The target is the copper chaperone PCu(A)C from Methylobacillus. The site considered here is a face of β-strands bordered by loops, and the binder is a helical miniprotein of 83 residues.

Target sequence: MKHICLSLLLLCSLHAQAEVTIVEPWVRTTAPGQKVAAGYARIVSDKDVVLVSASSSHADKVEVHEMLMDDGIMKMRPLQRLELKANTPVELKPSGAHLMLIGIKSPVKVGDAIPLTLVFEDGQAVQESVSAVFNGRAVSHQGMEHHAH

Starting binder sequence: PNLLAELLEFLLKQLKPGERERLIKVFDEFVEELYEAAETGNEEAAIERFFRRLNKLAEDYSEFEKFIIYDKVYDVMGELFNQ

The two are predicted to dock like this:
């Protein structure tokens, strides 16, 4: 008993988990008939990790996608893995990389609380799940202070 | 002003060339309805009608291609109302 407990404590000490922070999470409100939605945030980890999966009870699946410009045409492609360098923020933002919610169960409206779970993996293949609520918004946070003039 | 012109130029590149005339017509209706709605306070209705007409123009596009279009419209509307 005591030796088992001490060994478990030593394993935890040797494999300190990353601290991942999801800053200002939000989901863009959907147009009528949309079946996909995008989640945005700034993600910071104190250690090198990779985002290896994402999910939400509001969607059939969640993928990381990125936007790219090809000959003046904006296109989108999935990212297999999103790498986070220690203490280097990764921006998920409009016209950039984002969390694509695919097969949404209902339209996203202003103020809706959309739960997402992100799974990160460190260099020793240790996984950590981080959950956050992404609030429904029509515009980015920096644009919300200046309404109709 | 320039934001709406930039949106139209973006949309003209995103849609197939065969839809150019239809897009310009839909966009002109949107601008007219948006201008009128600013005086009556009915901007949401103008935006909803615009999305509906865009969706018809892009009905054979993938959900991701349509998302790109709609996300840009939301960005421009946020900037217009943030002035």
């Amino acid at each position: 008993m005591k030796h088992i407990c001490l060994s478990l404590l030593l394993l935890c000490s040797l494999h300190a988990q990353a601290e991942v922070t999801i800053v200002e999470p939000w989901v863009r409100t959907t147009a009528p008939g949309q079946k996909v939605a995008a989640g945005y945030a700034r993600i910071v980890s104190d250690k090198d990790v990779v985002l290896v999966s994402a999910s939400s009870s509001h969607a059939d699946k969640v993928e990381v996608h990125e936007m790219l410009m090809d000959d003046g045409i904006m296109k989108m492609r999935p990212l297999q893995r999103l790498e986070l360098k220690a203490n280097t923020p990764v921006e998920l933002k409009p016209s950039g990389a984002h969390l694509m919610l695919i097969g949404i169960k209902s339209p996203v409206k202003v103020g809706d609380a959309i739960p997402l779970t992100l799974v990160f993996e460190d260099g020793q293949a240790v996984q950590e799940s981080v959950s956050a609520v992404f609030n429904g918004r029509a515009v980015s946070h920096q644009g919300m202070e200046h309404h109709a003039h | 002003p320039n934001l709406l012109a930039e949106l139209l130029e973006f949309l003209l590149k995103q849609l197939k060339p065969g839809e150019r005339e239809r897009l310009i017509k839909v966009f002109d209706e949107f601008v007219e309805e948006l201008y009128e709605a600013a005086e009556t306070g009915n901007e949401e209705a103008a935006i909803e009608r615009f999305f509906r007409r865009l969706n018809k123009l892009a009905e054979d596009y993938s959900e991701f291609e349509k998302f790109i279009i709609y996300d840009k419209v939301y960005d421009v509307m946020g900037e217009l109302f943030n002035q």

Part of the site is a nonpolar patch that includes Val36, Ala38, Met67, Met74, Met76 and Met100. Nearby lie the more polar Arg28 and Tyr40 and a loop running from Ala31 to Lys35. The starting binder's fourth helix lays Phe64, Phe67 and Ile68 on the patch and turns Asp71 and Asp75 toward the arginine, while its first and third helices touch the edges.

All structures and effects on binding described here are computed, and none has been measured. Each round mutates the best design so far and is compared with it.

## Round 1: N82Y

N82Y is predicted to impair binding. Asn82, in the binder's C-terminal tail, has no lasting contact with the target. Tyrosine reaches target Val139, and the fourth helix gains contacts too, but binder Phe51 loses its hold on target Ala31. New contacts do not necessarily add up to a better interface, and the starting design stays.

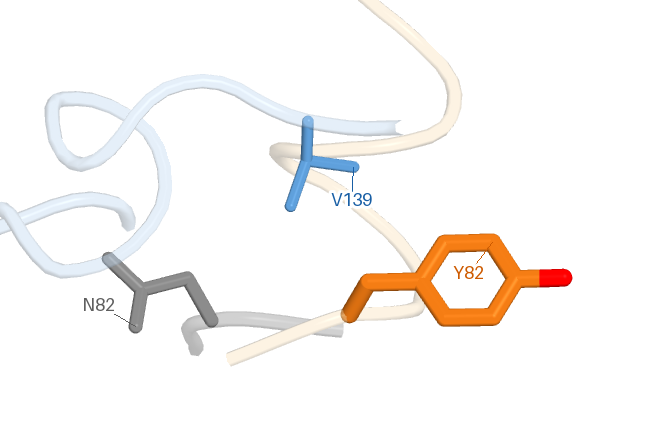
N82Y near target Val139, with the old binder laid onto the new pose, the old side chain in gray, the new one in orange and the target in blue. Each close-up shows one of several predicted models, with close polar atoms joined by dashes; some don't hold up in repeat predictions, and the text doesn't count them.

## Round 2: F64I

F64I underperforms in silico. On the binder's fourth helix, Phe64 spans target Val36, His65, Met76, Met100 and Ile102, whereas isoleucine reaches only the methionines. Both side chains are hydrophobic, so the breadth of the ring is probably what matters.

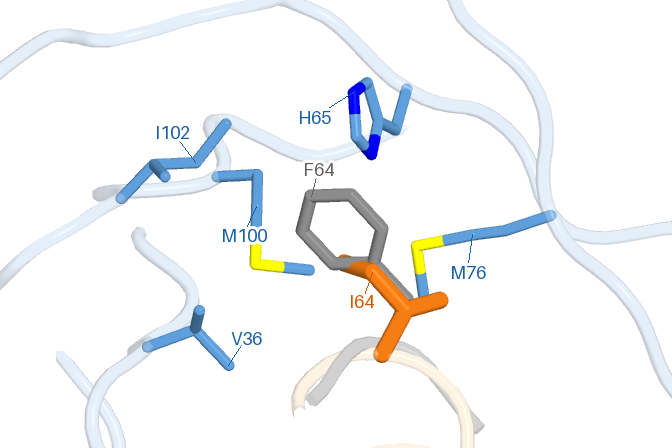
F64I with target Val36, His65, Met76, Met100 and Ile102.

## Round 3: Q14F + Y70Q + Y74S

With Q14F + Y70Q + Y74S, the modelled interaction gets much weaker. The variant cannot be placed reliably, so only the old contacts can be read. Binder Gln14 hydrogen-bonds to the backbone of target Met74, binder Tyr70 rests on target Ala31 and Gln34, and binder Tyr74 lies against target Arg28 and Thr29. Any of these could be the costly one to disturb.

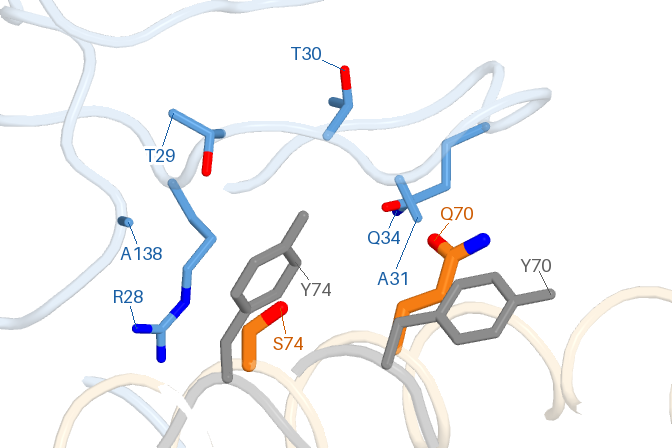
Y70Q and Y74S, laid onto the earlier design's pose, near target Arg28, Thr29, Ala31 and Gln34.

## Round 4: N82H

N82H is predicted to be neutral. Histidine brings the binder's tail into contact with target Met144, where asparagine has no regular partner. The contact brings no evident benefit, and the mutation is not kept.

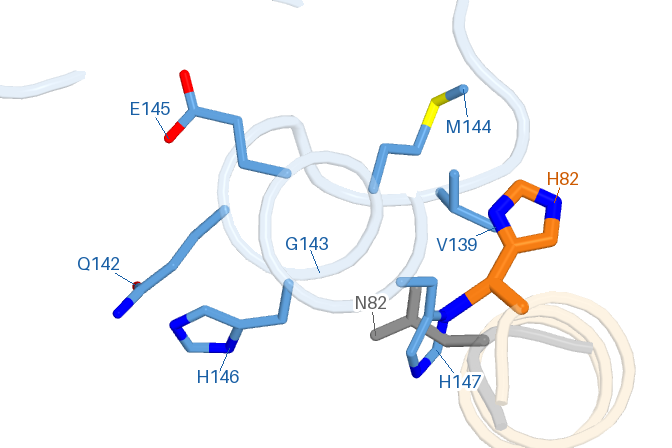
N82H among target residues including Val139, Gln142 and Met144.

## Round 5: E63Q + F67I + Y74V

E63Q + F67I + Y74V is expected to hurt badly. In the starting binder, Glu63 hydrogen-bonds to the backbone of target Lys35, Phe67 covers the nonpolar patch, and Tyr74 leans on target Arg28 and Thr29. No dependable arrangement emerges for the variant. Replacing aromatic rings with smaller, β-branched side chains could cost both packing and helix stability, though the mutations cannot be judged separately.

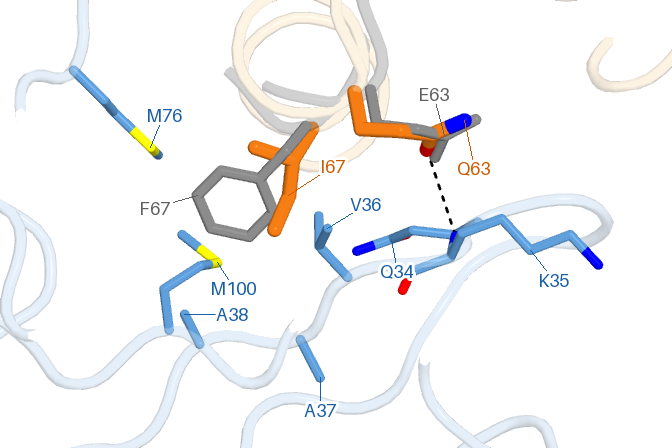
F67I and E63Q with target Lys35, Val36, Ala38, Met76 and Met100.

## Round 6: F51W + G78M + N82L

The combination F51W + G78M + N82L is predicted to be deleterious. On the binder's third helix, tryptophan meets target Ala31 just as Phe51 does. Binder Gly78 grazes target Val139, while its replacement settles against target Ala138, and leucine in the tail finds no stable partner. These contacts do not explain the decline.

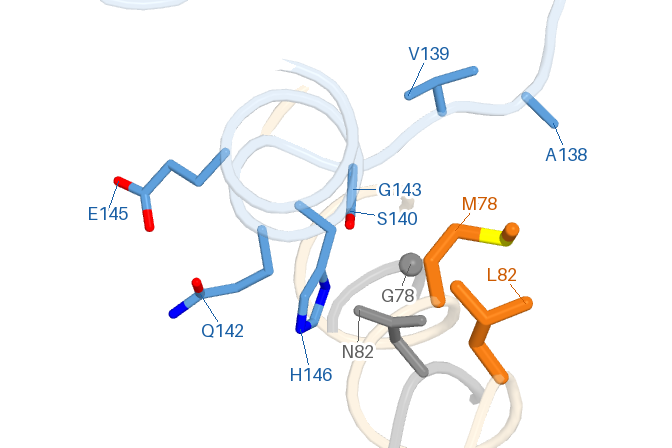
G78M and N82L near target Ala138, Val139 and Gln142.

## Round 7: Q83E

Q83E leaves predicted binding about where it is. The binder's C-terminal residue makes no persistent target contact as either glutamine or glutamate, which may be why the added charge matters so little.

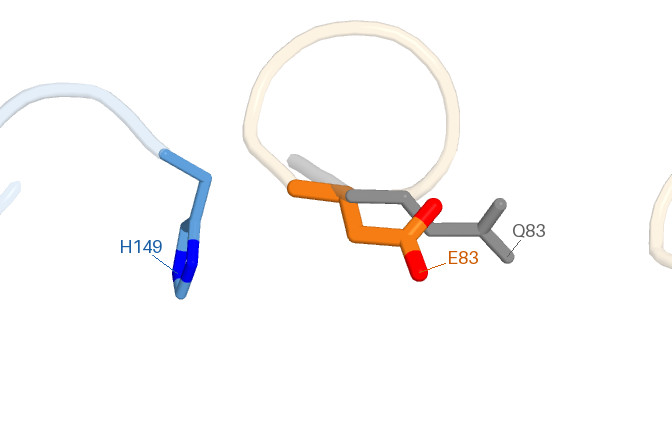
Q83E with target His149.

## Round 8: K13A

K13A is expected neither to help nor to hurt. Lysine and alanine at this spot on the binder's first helix both merely brush target Gly72 and Ile73, suggesting that the long, charged side chain contributes little.

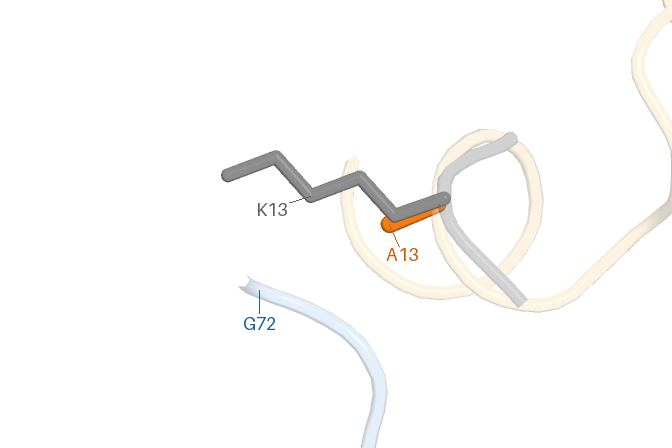
K13A beside target Gly72.

## Round 9: Q14M

The modelled interaction gets weaker with Q14M. Binder Gln14 lies against target Ile73 and Met74 and hydrogen-bonds to the latter's backbone. Methionine keeps only the Ile73 contact. An exposed strand backbone offers polar groups even amid greasy side chains, so an amide probably suits this spot better than a thioether.

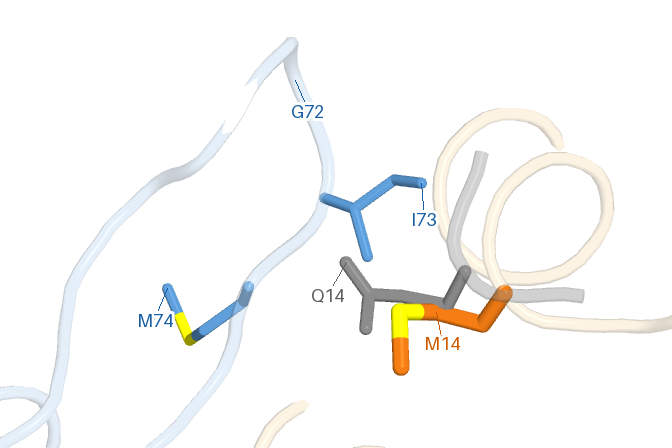
Q14M with target Gly72, Ile73 and Met74.

## Round 10: N82F

N82F underperforms the starting design in silico. The new ring in the binder's tail reaches target His141, while binder Phe51 loses contact with target Ala31. Tyrosine makes a similar trade in round 1, hinting that these rings engage the target at the expense of the fit elsewhere.

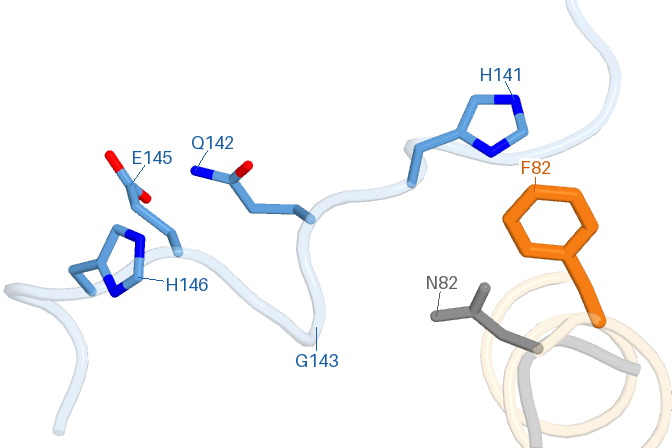
N82F near target His141, Gln142 and Gly143.

## Round 11: N82K

N82K makes no appreciable difference to predicted binding. Lysine in the binder's tail only skims target Gln142 and Gly143, hardly more engagement than asparagine has. The starting sequence remains the best design so far.

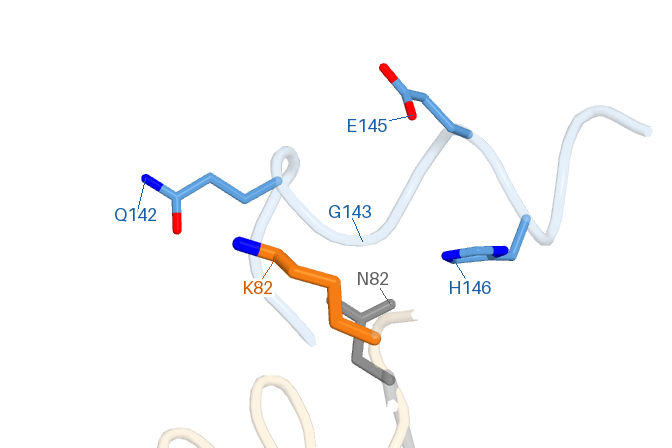
N82K near target Gln142, Gly143, Glu145 and His146.

## Round 12: D71E

D71E is predicted to improve binding. On the binder's fourth helix, Asp71 forms a salt bridge with target Arg28 and a hydrogen bond with target Tyr40. Glutamate preserves these and also nestles against both residues. Its extra methylene group seems to give a closer fit with the same charge, and the mutation is carried forward.

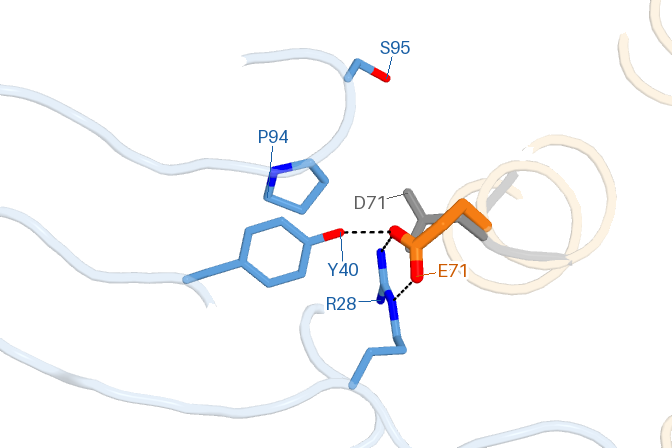
D71E with target Arg28, Tyr40, Pro94 and Ser95.

## Round 13: L15F + F51I + E71Q

L15F + F51I + E71Q outperforms the best design so far in silico, and all three mutations are kept. Binder Gln71 gives up the salt bridge and the close packing with target Tyr40, yet still hydrogen-bonds to that tyrosine and rests on target Arg28. Binder Ile51 touches target Ala31 more lightly than phenylalanine does and grazes Pro32 beside it. Position 15, in a binder loop, has no regular target partner before or after.

Elsewhere, binder Asn55 gains a hydrogen bond to the backbone of target Pro32, and binder Tyr74 moves from target Arg28 to Ala31. Binder Gln14 and Phe67 lose contact with target Ile73 and Met67, respectively. A better fit along the target loop may explain the gain, but no single mutation can be credited.

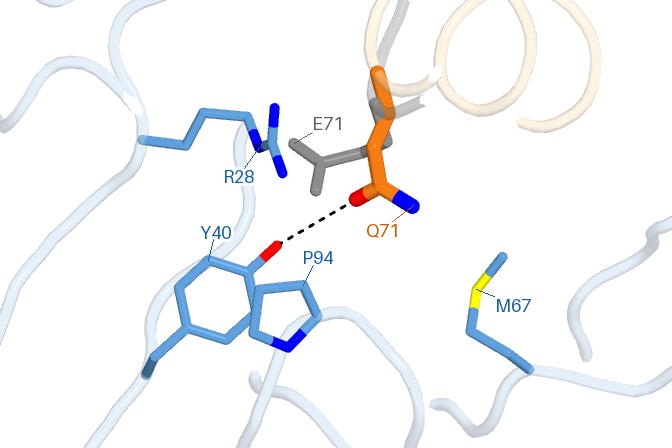
E71Q with target Arg28, Tyr40, Met67 and Pro94.

## Round 14: L3G + E6A + F67Y

L3G + E6A + F67Y is expected to hurt. Binder Tyr67 retains the phenylalanine's contacts, reaches target Gln34 and hydrogen-bonds to target Tyr40. Binder Gln71 meanwhile loses its own bond to Tyr40 and gains a backbone hydrogen bond with target Arg28. The new hydroxyl may be competing for a partner. Binder positions 3 and 6 stay off the interface, but glycine could loosen the first helix, so the cause is uncertain.

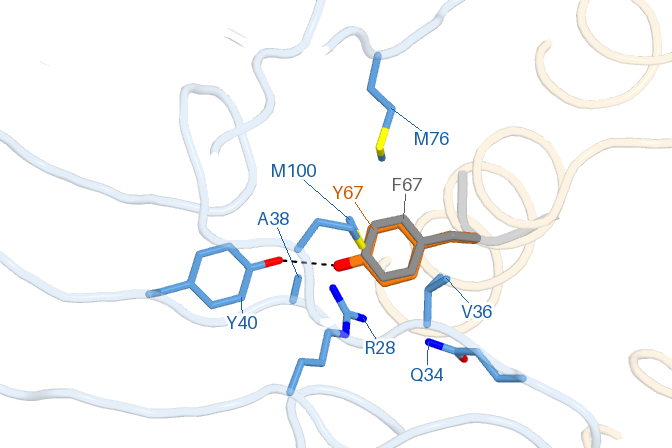
F67Y with target Gln34, Val36, Ala38, Tyr40, Met76 and Met100.

## Round 15: A58M

With A58M, the modelled interaction gets stronger, and the mutation joins the best design so far. Neither side chain at this position on the binder's third helix contacts the target consistently. Binder Gln14 regains target Ile73, while binder Glu63 loses its hydrogen bond to the backbone of target Lys35. The contacts offer no clear explanation, though methionine might alter packing within the binder.

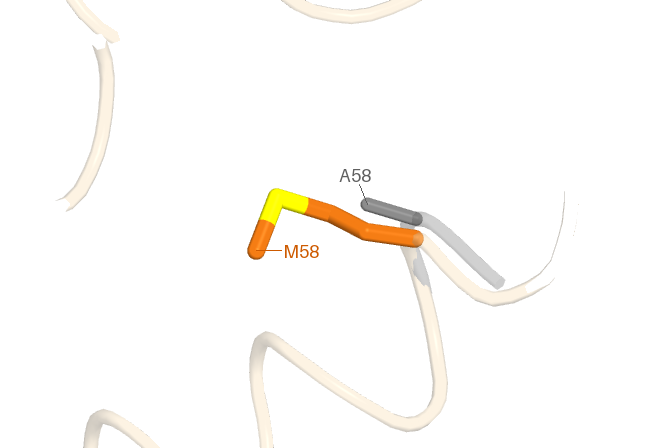
A58M, with no target residue close enough to be drawn.

## Round 16: Q71D

Q71D is predicted to be deleterious. Restoring the binder's original aspartate recovers the salt bridge to target Arg28 and adds a backbone hydrogen bond with it, but sacrifices glutamine's packing there and its hydrogen bond to target Tyr40. Together with round 12, this suggests that reach matters more than negative charge at this position. Gln71 stays.

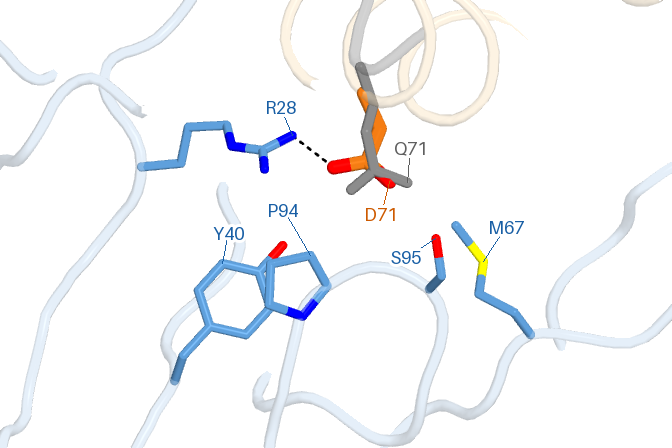
Q71D with target Arg28, Tyr40, Met67, Pro94 and Ser95.

## Round 17: N55F

N55F is predicted to impair binding. Phenylalanine cannot reproduce the hydrogen bond from binder Asn55 to the backbone of target Pro32, and leans on target Gln34 instead. The binder shifts, and its Glu48, Ile51 and Arg52 all come away from the proline. Contacts gained with target Gly72, His141 and Lys35 apparently fail to make up for unseating the third helix.

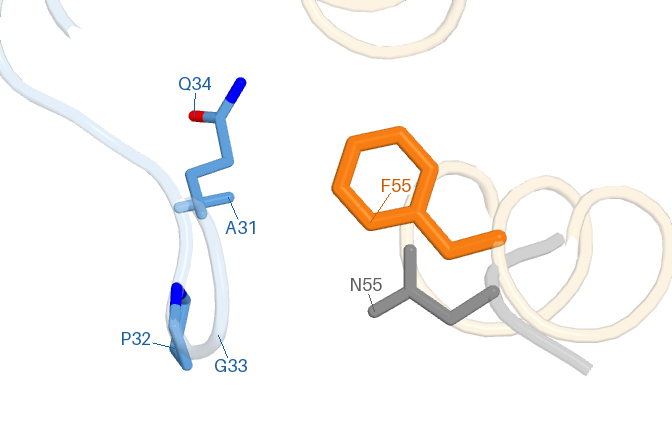
N55F beside target Ala31, Pro32, Gly33 and Gln34.

## Round 18: F67L + I68M + Q83F

F67L + I68M + Q83F underperforms by a wide margin in silico. Leucine at binder position 67 no longer reaches target Ala38, methionine at 68 loses target Lys75, and the terminal phenylalanine only brushes target His141 and Gln142. On the binder's first helix, Phe10 loses target Met74, and Gln14 loses both its hydrogen bond and its contact with target Ile73. Reshaping the central side chains may dislodge that helix, although the individual effects are unresolved.

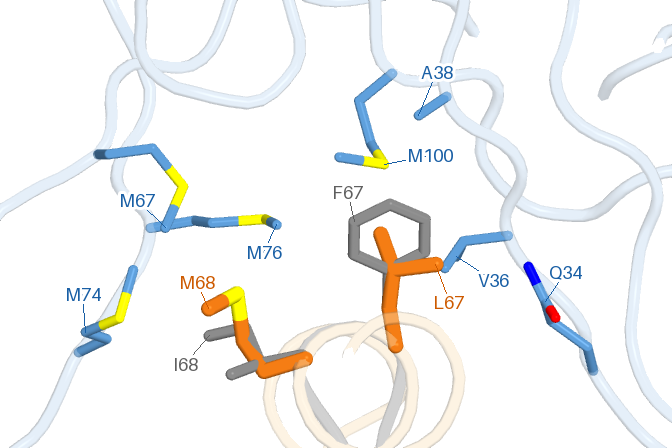
F67L and I68M with target Val36, Ala38, Met67, Met74, Met76 and Met100.

## The resulting design

The best design overall is the one from round 15. It differs from the start by L15F + F51I + A58M + D71Q and is predicted to bind far better, with a confidently modelled interface.

Final binder sequence: PNLLAELLEFLLKQFKPGERERLIKVFDEFVEELYEAAETGNEEAAIERFIRRLNKLMEDYSEFEKFIIYQKVYDVMGELFNQ

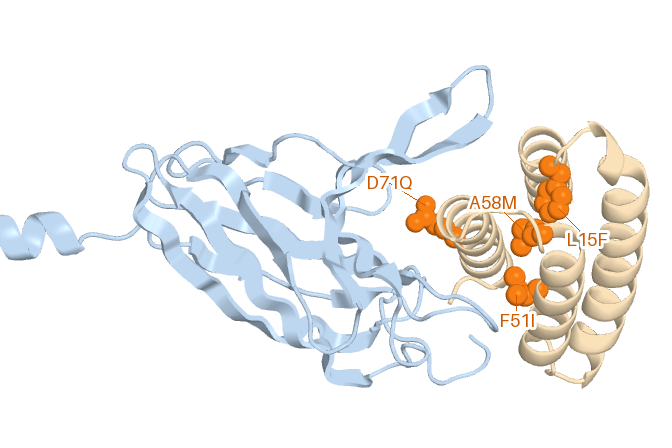
The whole final complex, with the target in pale blue, the binder in pale orange and the side chains that differ from the start as orange spheres.

## What this target wants from a binder

The predictions favor a hydrophobic center formed by binder Phe64, Phe67 and Ile68 over the target's methionine-rich strands. The case for a broad ring is most direct at position 64, since 67 and 68 change only in combinations. Binder Tyr70 and Tyr74 flank this center, and their value is likewise inferred from combined mutations.

Around it, the models favor well-placed polar groups. Binder position 71 does best with glutamine or glutamate, long enough to lie against target Arg28 while bonding to target Tyr40, and binder Asp75 supplies a salt bridge to the arginine. At the edges, amides suit the target's exposed backbone. Binder Gln14 bonds to target Met74, with binder Phe10 alongside, and binder Asn55 bonds to target Pro32, against which the third helix rests.

The predictions argue against shrinking the central rings, replacing those edge amides with nonpolar side chains, shortening position 71, or putting phenylalanine or tyrosine at 82. Extra contacts from the binder's tail bring no predicted gain, whereas a residue off the interface, such as binder Met58, can still improve modelled binding.